The target was the KH type-2 domain of small ribosomal subunit protein uS3 from Alkaliphilus oremlandii.

Target sequence: IRKFVKKKLFLSGVSRIEIERAANNKVKVNVHTAKPGMVIGKGGQGVEDLRKDIEKISKKNVAVNVIEVK

Starting minibinder sequence: GPPPADRITIPMDEPAETSIRKARRLLEEFPDDPVVRRLAEEDLAVLEANPDMRAIDNIPANIALGIAVNDARAARQ

Every structure and binding outcome here was predicted, and nothing was measured.

## Mutant 1

We begin with P2->D and N70->Y. The binder's P2, in a loop, had no lasting target contact, while N70, on helix 3, rested against target R21. For this pair, predicted binding was far lower, so the starting sequence remained the working design.

D2 found no partner. Y70 lay against target E20 and R21 and hydrogen-bonded to the R21 backbone, added contacts that did not explain the loss.

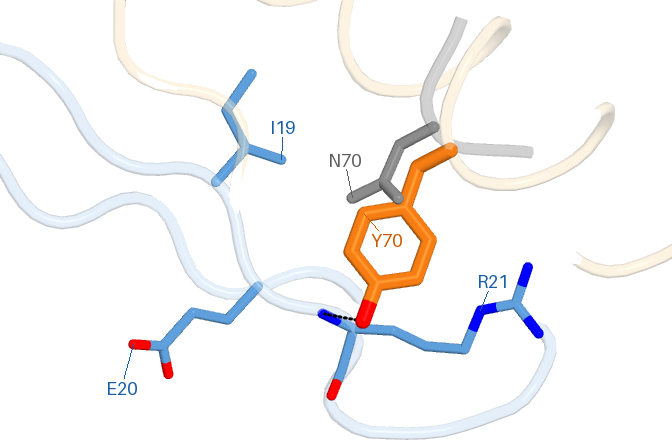
N70->Y beside target I19, E20 and R21, with the old side chain gray, the new one orange and target residues blue. These views use one predicted model apiece and draw its polar contacts as dashes; the text counts only contacts that most of the models share.

## Mutant 2

Next came N50->M and D71->W. The binder's loop residue N50 had no regular partner, but D71, on helix 3, formed salt bridges with target R21 and K60. Carrying these substitutions, the binder was predicted to attach much less firmly.

No reliable pose emerged. Removing an acid from between two basic residues was a plausible cause, though the substitutions were not tested separately.

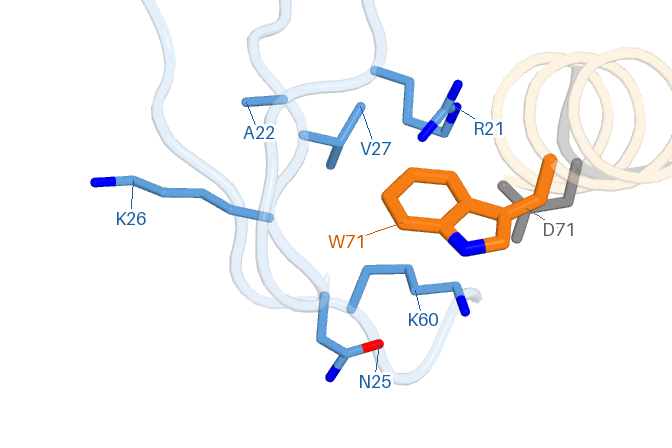
D71->W with nearby target residues, including R21, V27 and K60.

## Mutant 3

This mutant combined S19->A and I59->L. The binder's S19, on helix 1, made no sustained contact, and I59, on helix 3, touched target L11 and I17. In this variant, predicted recognition was essentially intact, and the working design stayed as it was.

L59 kept both partners, and binder D6 gained a salt bridge to target R21. Leucine, as large and as greasy as isoleucine, probably suited that hydrophobic patch equally well.

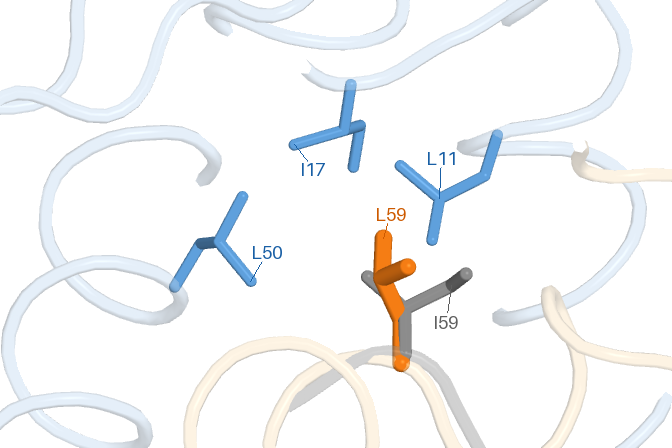
I59->L among target L11, I17 and L50.

## Mutant 4

Now consider D57->W with D71->T. The binder's loop residue D57 only grazed target F4, V5 and K7, while D71 held its two salt bridges. For this combination, computed binding was lower.

W57 settled against target F4, but binder I56 lost target L11. T71 offered just a hydrogen bond to target R21, likely a poor replacement for two charge pairs.

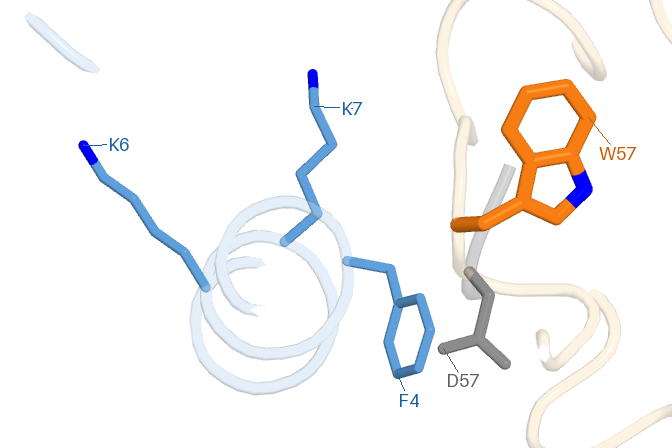
D57->W near target F4, K6 and K7.

## Mutant 5

Here D57->L, at that lightly touching loop position, accompanied A64->Y. The binder's A64, on helix 3, sat against target I57 and S58. With both substitutions, the binder was expected to attach less firmly.

L57 had no stable contact, and Y64 met target I54 and I57. The pose shifted, and binder P60 lost target D53. Perhaps the ring was too large for a spot where alanine let the helices sit close.

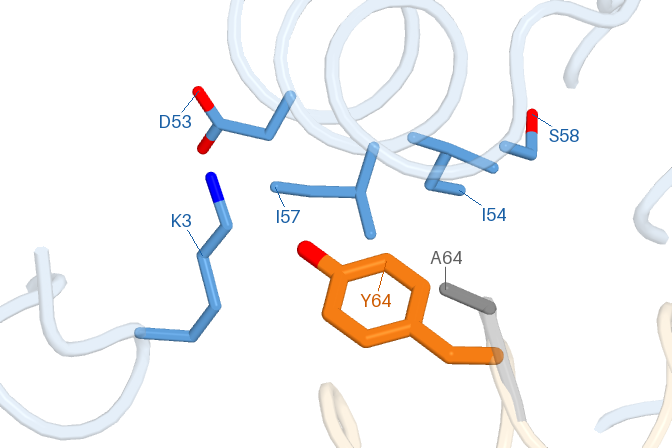
A64->Y with target residues including D53, I54, I57 and S58.

## Mutant 6

D57->L appeared again, now with T9->Q. The binder's T9, on strand 1, leaned on target R16, while D57 skimmed the surface. In this variant, modelled recognition was about the same, and neither substitution was kept.

Q9 touched and hydrogen-bonded to target E18, apparently trading one neighbour for another, and L57 brushed target F4. That tolerance pointed to the tyrosine as the likelier problem in the previous mutant.

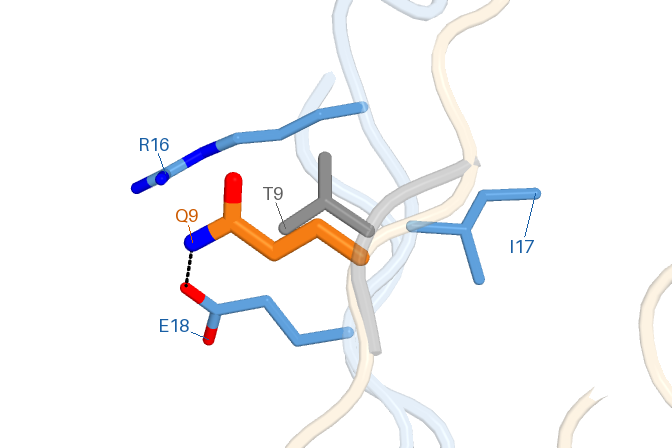
T9->Q opposite target R16, I17 and E18.

## Mutant 7

Then came I8->V and N70->D. The binder's I8, on strand 1, shared a backbone hydrogen bond with target I19, and N70 touched target R21. For these substitutions, predicted binding was lower.

V8 contacted target I19 without the backbone bond, and D70 formed a salt bridge with target R21. Weaker strand pairing may have outweighed the new charge pair, or aspartate may have suited this site poorly.

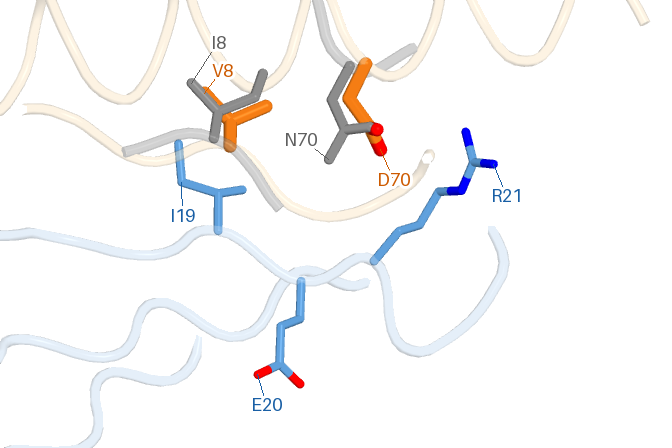
I8->V and N70->D alongside target I19, E20 and R21.

## Mutant 8

This time I8->R was paired with I63->L. The binder's I8 bonded to the target I19 backbone, and I63, on helix 3, nestled among target I17, I19, V29 and I54. Carrying this pair, the binder was predicted to hold far less firmly.

R8 kept the backbone bond, but L63 lost target V29, and binder N70 lost target R21. Either a charge beside hydrophobic residues or leucine's different shape could have been responsible.

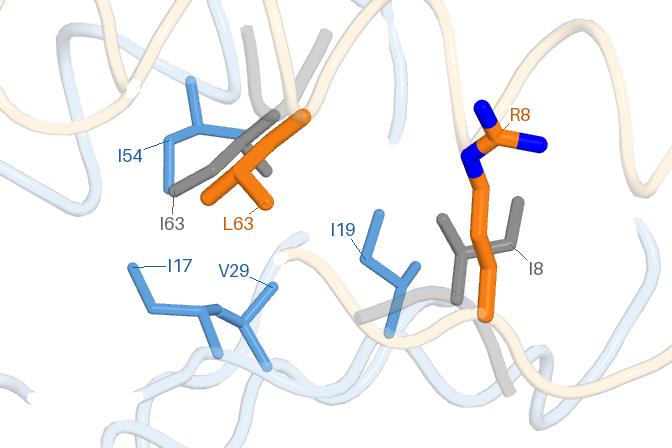
I63->L and I8->R with target I17, I19, V29 and I54.

## Mutant 9

I67->T came alone. The binder's I67, on helix 3, lay against target I19, V27 and K60. In the I67->T variant, predicted recognition was roughly unchanged, and the working design kept isoleucine.

T67 retained target V27 and K60 but gave up I19. Elsewhere, binder T9 reached target E18, and binder D57 formed a salt bridge with target K8. A smaller, more polar residue seemed tolerable here, possibly helped by those gains.

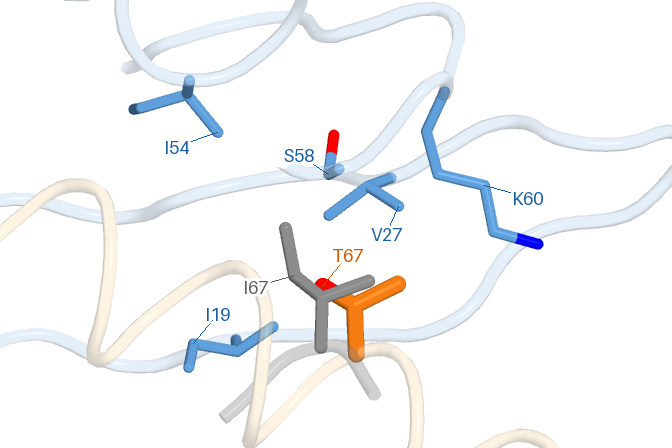
I67->T amid target I19, V27, I54, S58 and K60.

## Mutant 10

The next pair was N50->V and I59->F. The binder's N50 had no persistent contact, and I59 sat on target L11 and I17. For this mutant, computed binding was much lower.

V50 remained unengaged. F59 kept both partners and added target L9 and L50, yet binder D71 lost its salt bridge to target R21. The ring may have fitted only at the expense of contacts farther along helix 3.

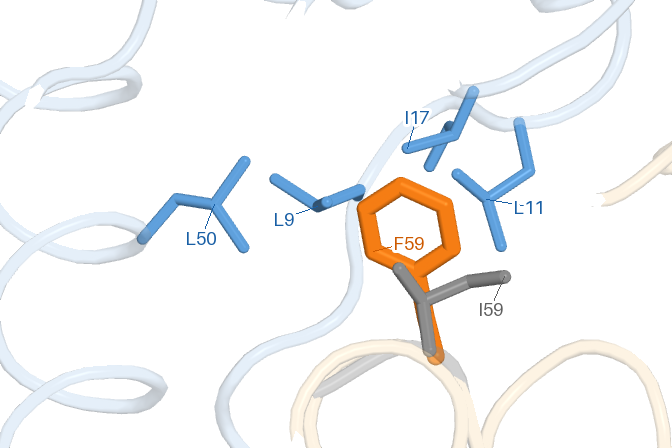
I59->F among target L9, L11, I17 and L50.

## Mutant 11

Now take I8->L with N58->W. The binder's I8 made its backbone bond to target I19, while N58, in a loop, had no steady partner. Carrying these substitutions, the binder was predicted to attach more firmly, and this became the working design.

L8 preserved the bond, and W58 lightly touched target F4. Binder T9 gained target E18, and binder P60 gained target I54 and I57. The binder may have seated more snugly overall, though neither substitution could be credited alone.

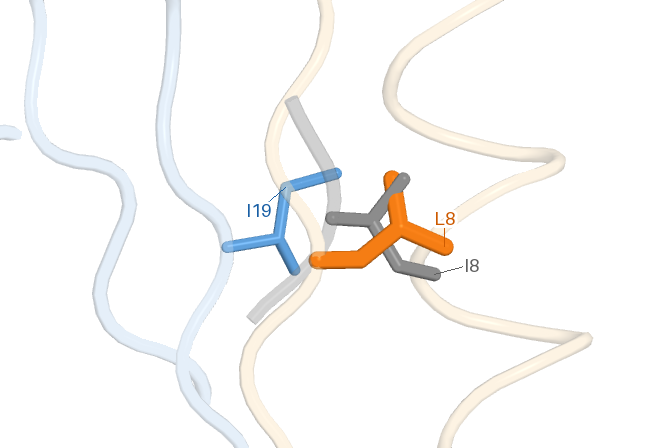
I8->L next to target I19.

## Mutant 12

On that background came N70->V. The binder's N70 now hydrogen-bonded to the backbone of target I19 and touched R21. In the N70->V variant, predicted recognition was better, and valine joined the working design.

V70 packed against target I19. Compact hydrophobic contact seemed to be worth more here than a hydrogen bond, consistent with the earlier losses involving bulky tyrosine and charged aspartate.

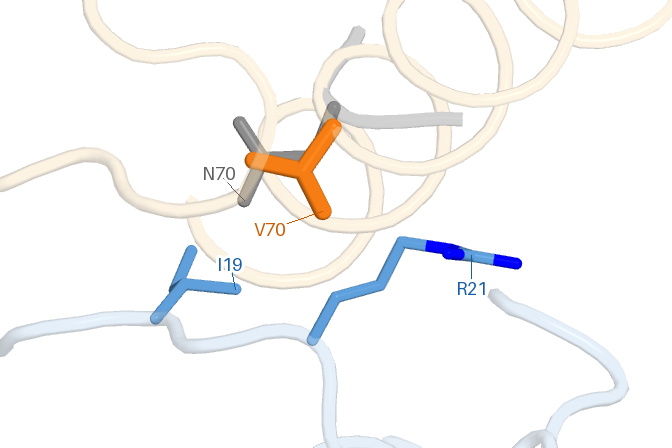
N70->V beside target I19 and R21.

## Mutant 13

Next were D57->Y and G66->W. The binder's D57 just reached target F4, and G66, on helix 3, grazed target I19. For this pair, modelled binding was far lower.

Y57 only brushed target F4 and K7, and W66 hardly met target I19, while binder P60 exchanged target I54 for L50. The rings seemed to add bulk without useful packing, but the contacts left the size of the loss unexplained.

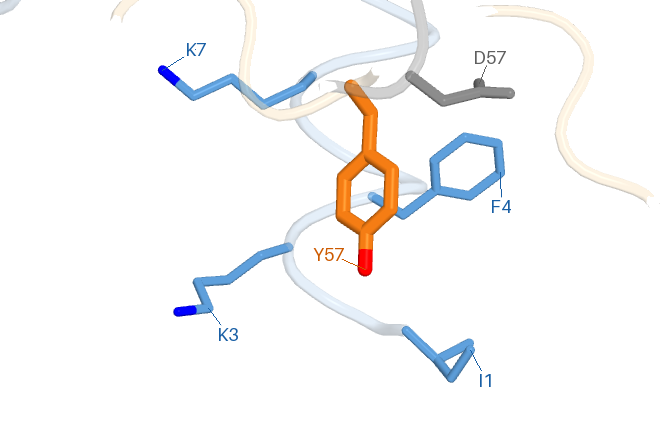
D57->Y near target I1, K3, F4 and K7.

## Mutant 14

I63->T and D71->E both fell on helix 3. The binder's I63 touched target I17, I19, V29 and I54, and D71 bridged to target R21 and K60. With these two, the binder was expected to attach more firmly, and both entered the working design.

T63 kept all those partners except target I17, which binder I59 picked up. E71 lay along target R21 and K60, with a salt bridge to R21. The longer acid may have fitted better, or the smaller threonine eased packing, but their effects were not separated.

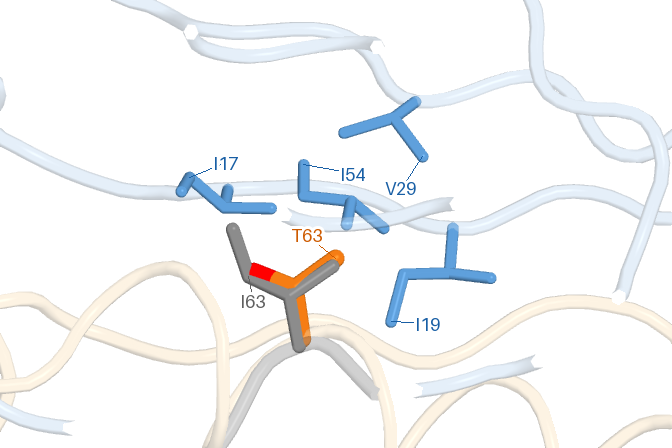
I63->T among target I17, I19, V29 and I54.

## Mutant 15

Then came L8->Y and D57->V. The binder's L8 paired with the target I19 backbone, and D57 by now formed a salt bridge with target K8. In this variant, predicted recognition was much poorer.

The binder could not be placed with confidence. Tyrosine might have crowded the paired strands, and the acid at binder position 57, dispensable earlier, might have mattered once it had a partner.

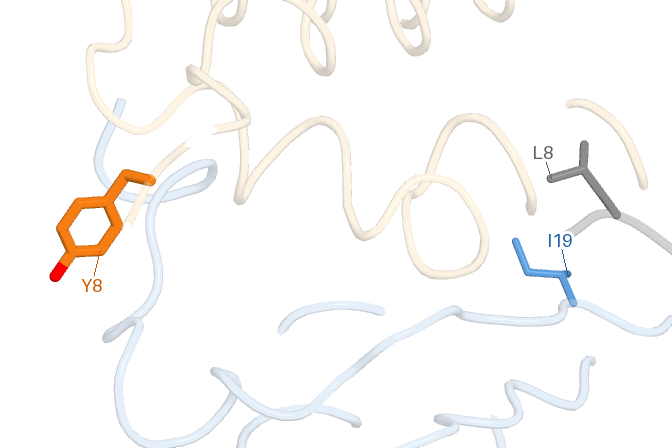
L8->Y beside target I19, with the mutant laid onto the working design's pose.

## Mutant 16

Consider D57->N with E71->M. The binder's D57 paired with target K8, while E71 bridged to target R21 and touched K60. For these substitutions, predicted binding was far lower.

There was no trustworthy pose to inspect. Both substitutions removed a negative charge facing a basic target residue, so lost electrostatic attraction was a reasonable guess.

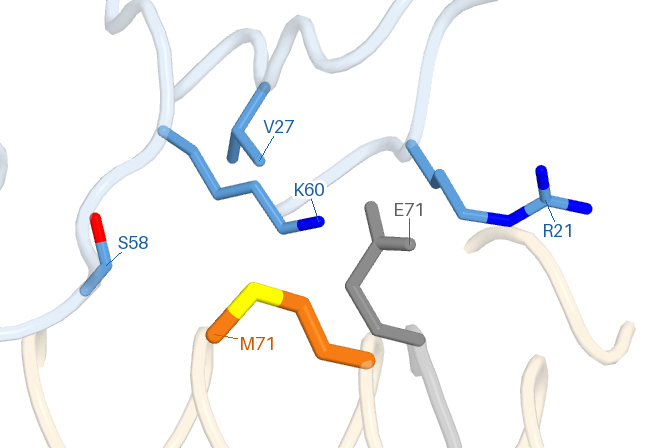
E71->M with target R21, V27, S58 and K60.

## Mutant 17

Here L8->V accompanied I59->R. The binder's L8 bonded to the target I19 backbone, and I59 rested on target L11 and I17. Carrying this pair, the binder was predicted to attach far less firmly.

V8 kept the bond and packed against target I19, but R59 found no lasting contact. Binder V46 and W58 lost target F4, and binder I56 lost target S12. A charge at the hydrophobic patch probably unsettled that region, although valine may have contributed.

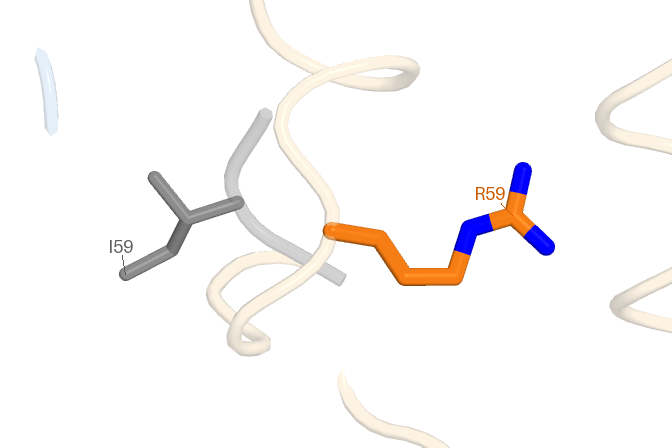
I59->R, with the old binder laid onto the new pose and no target residue near enough to draw.

## What the predictions favored

The best design overall was mutant 14, carrying I8->L, N58->W, I63->T, N70->V and D71->E. Its predicted binding was far better than at the start, and its interface was modelled with confidence.

Final sequence: GPPPADRLTIPMDEPAETSIRKARRLLEEFPDDPVVRRLAEEDLAVLEANPDMRAIDWIPANTALGIAVVEARAARQ

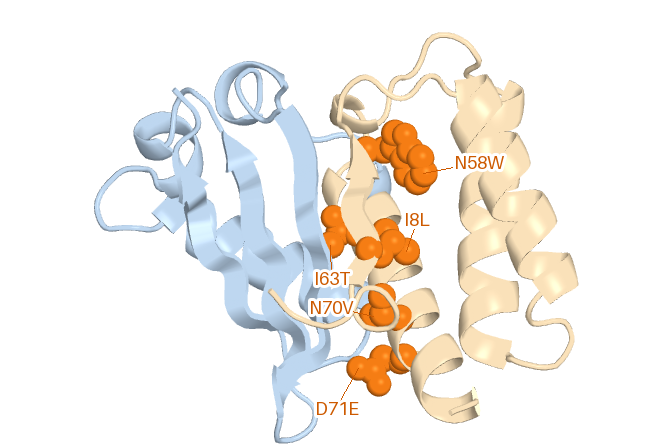
The whole final complex, with the target pale blue, the binder pale orange and side chains that differ from the start as orange spheres.

So what did this target want? First, the predictions favored a binder strand running along its own. Binder D6, L8, I10 and M12 made backbone hydrogen bonds to target R21, I19, I17 and S15, respectively. Leucine or isoleucine suited binder position 8, whereas valine, arginine and tyrosine appeared only in losing pairs.

Second, they favored modestly sized side chains along helix 3. Binder position 59 did best with isoleucine or leucine against target L11 and I17, and position 70 with valine against target I19, the only gain traced to a single substitution. Isoleucine or threonine served at binder positions 63 and 67, and alanine at 64.

Third, they favored acids facing the target's basic residues. That meant glutamate or aspartate at binder position 71, beside target R21 and K60, and probably binder D57 opposite target K8, with neighbouring binder W58 against target F4.

The warnings were less certain, because they came from paired substitutions. The predictions argued against removing the acid at binder position 71, placing arginine at 8 or 59, or putting aromatic rings at 59, 64, 66 or 70, even where a ring added contacts.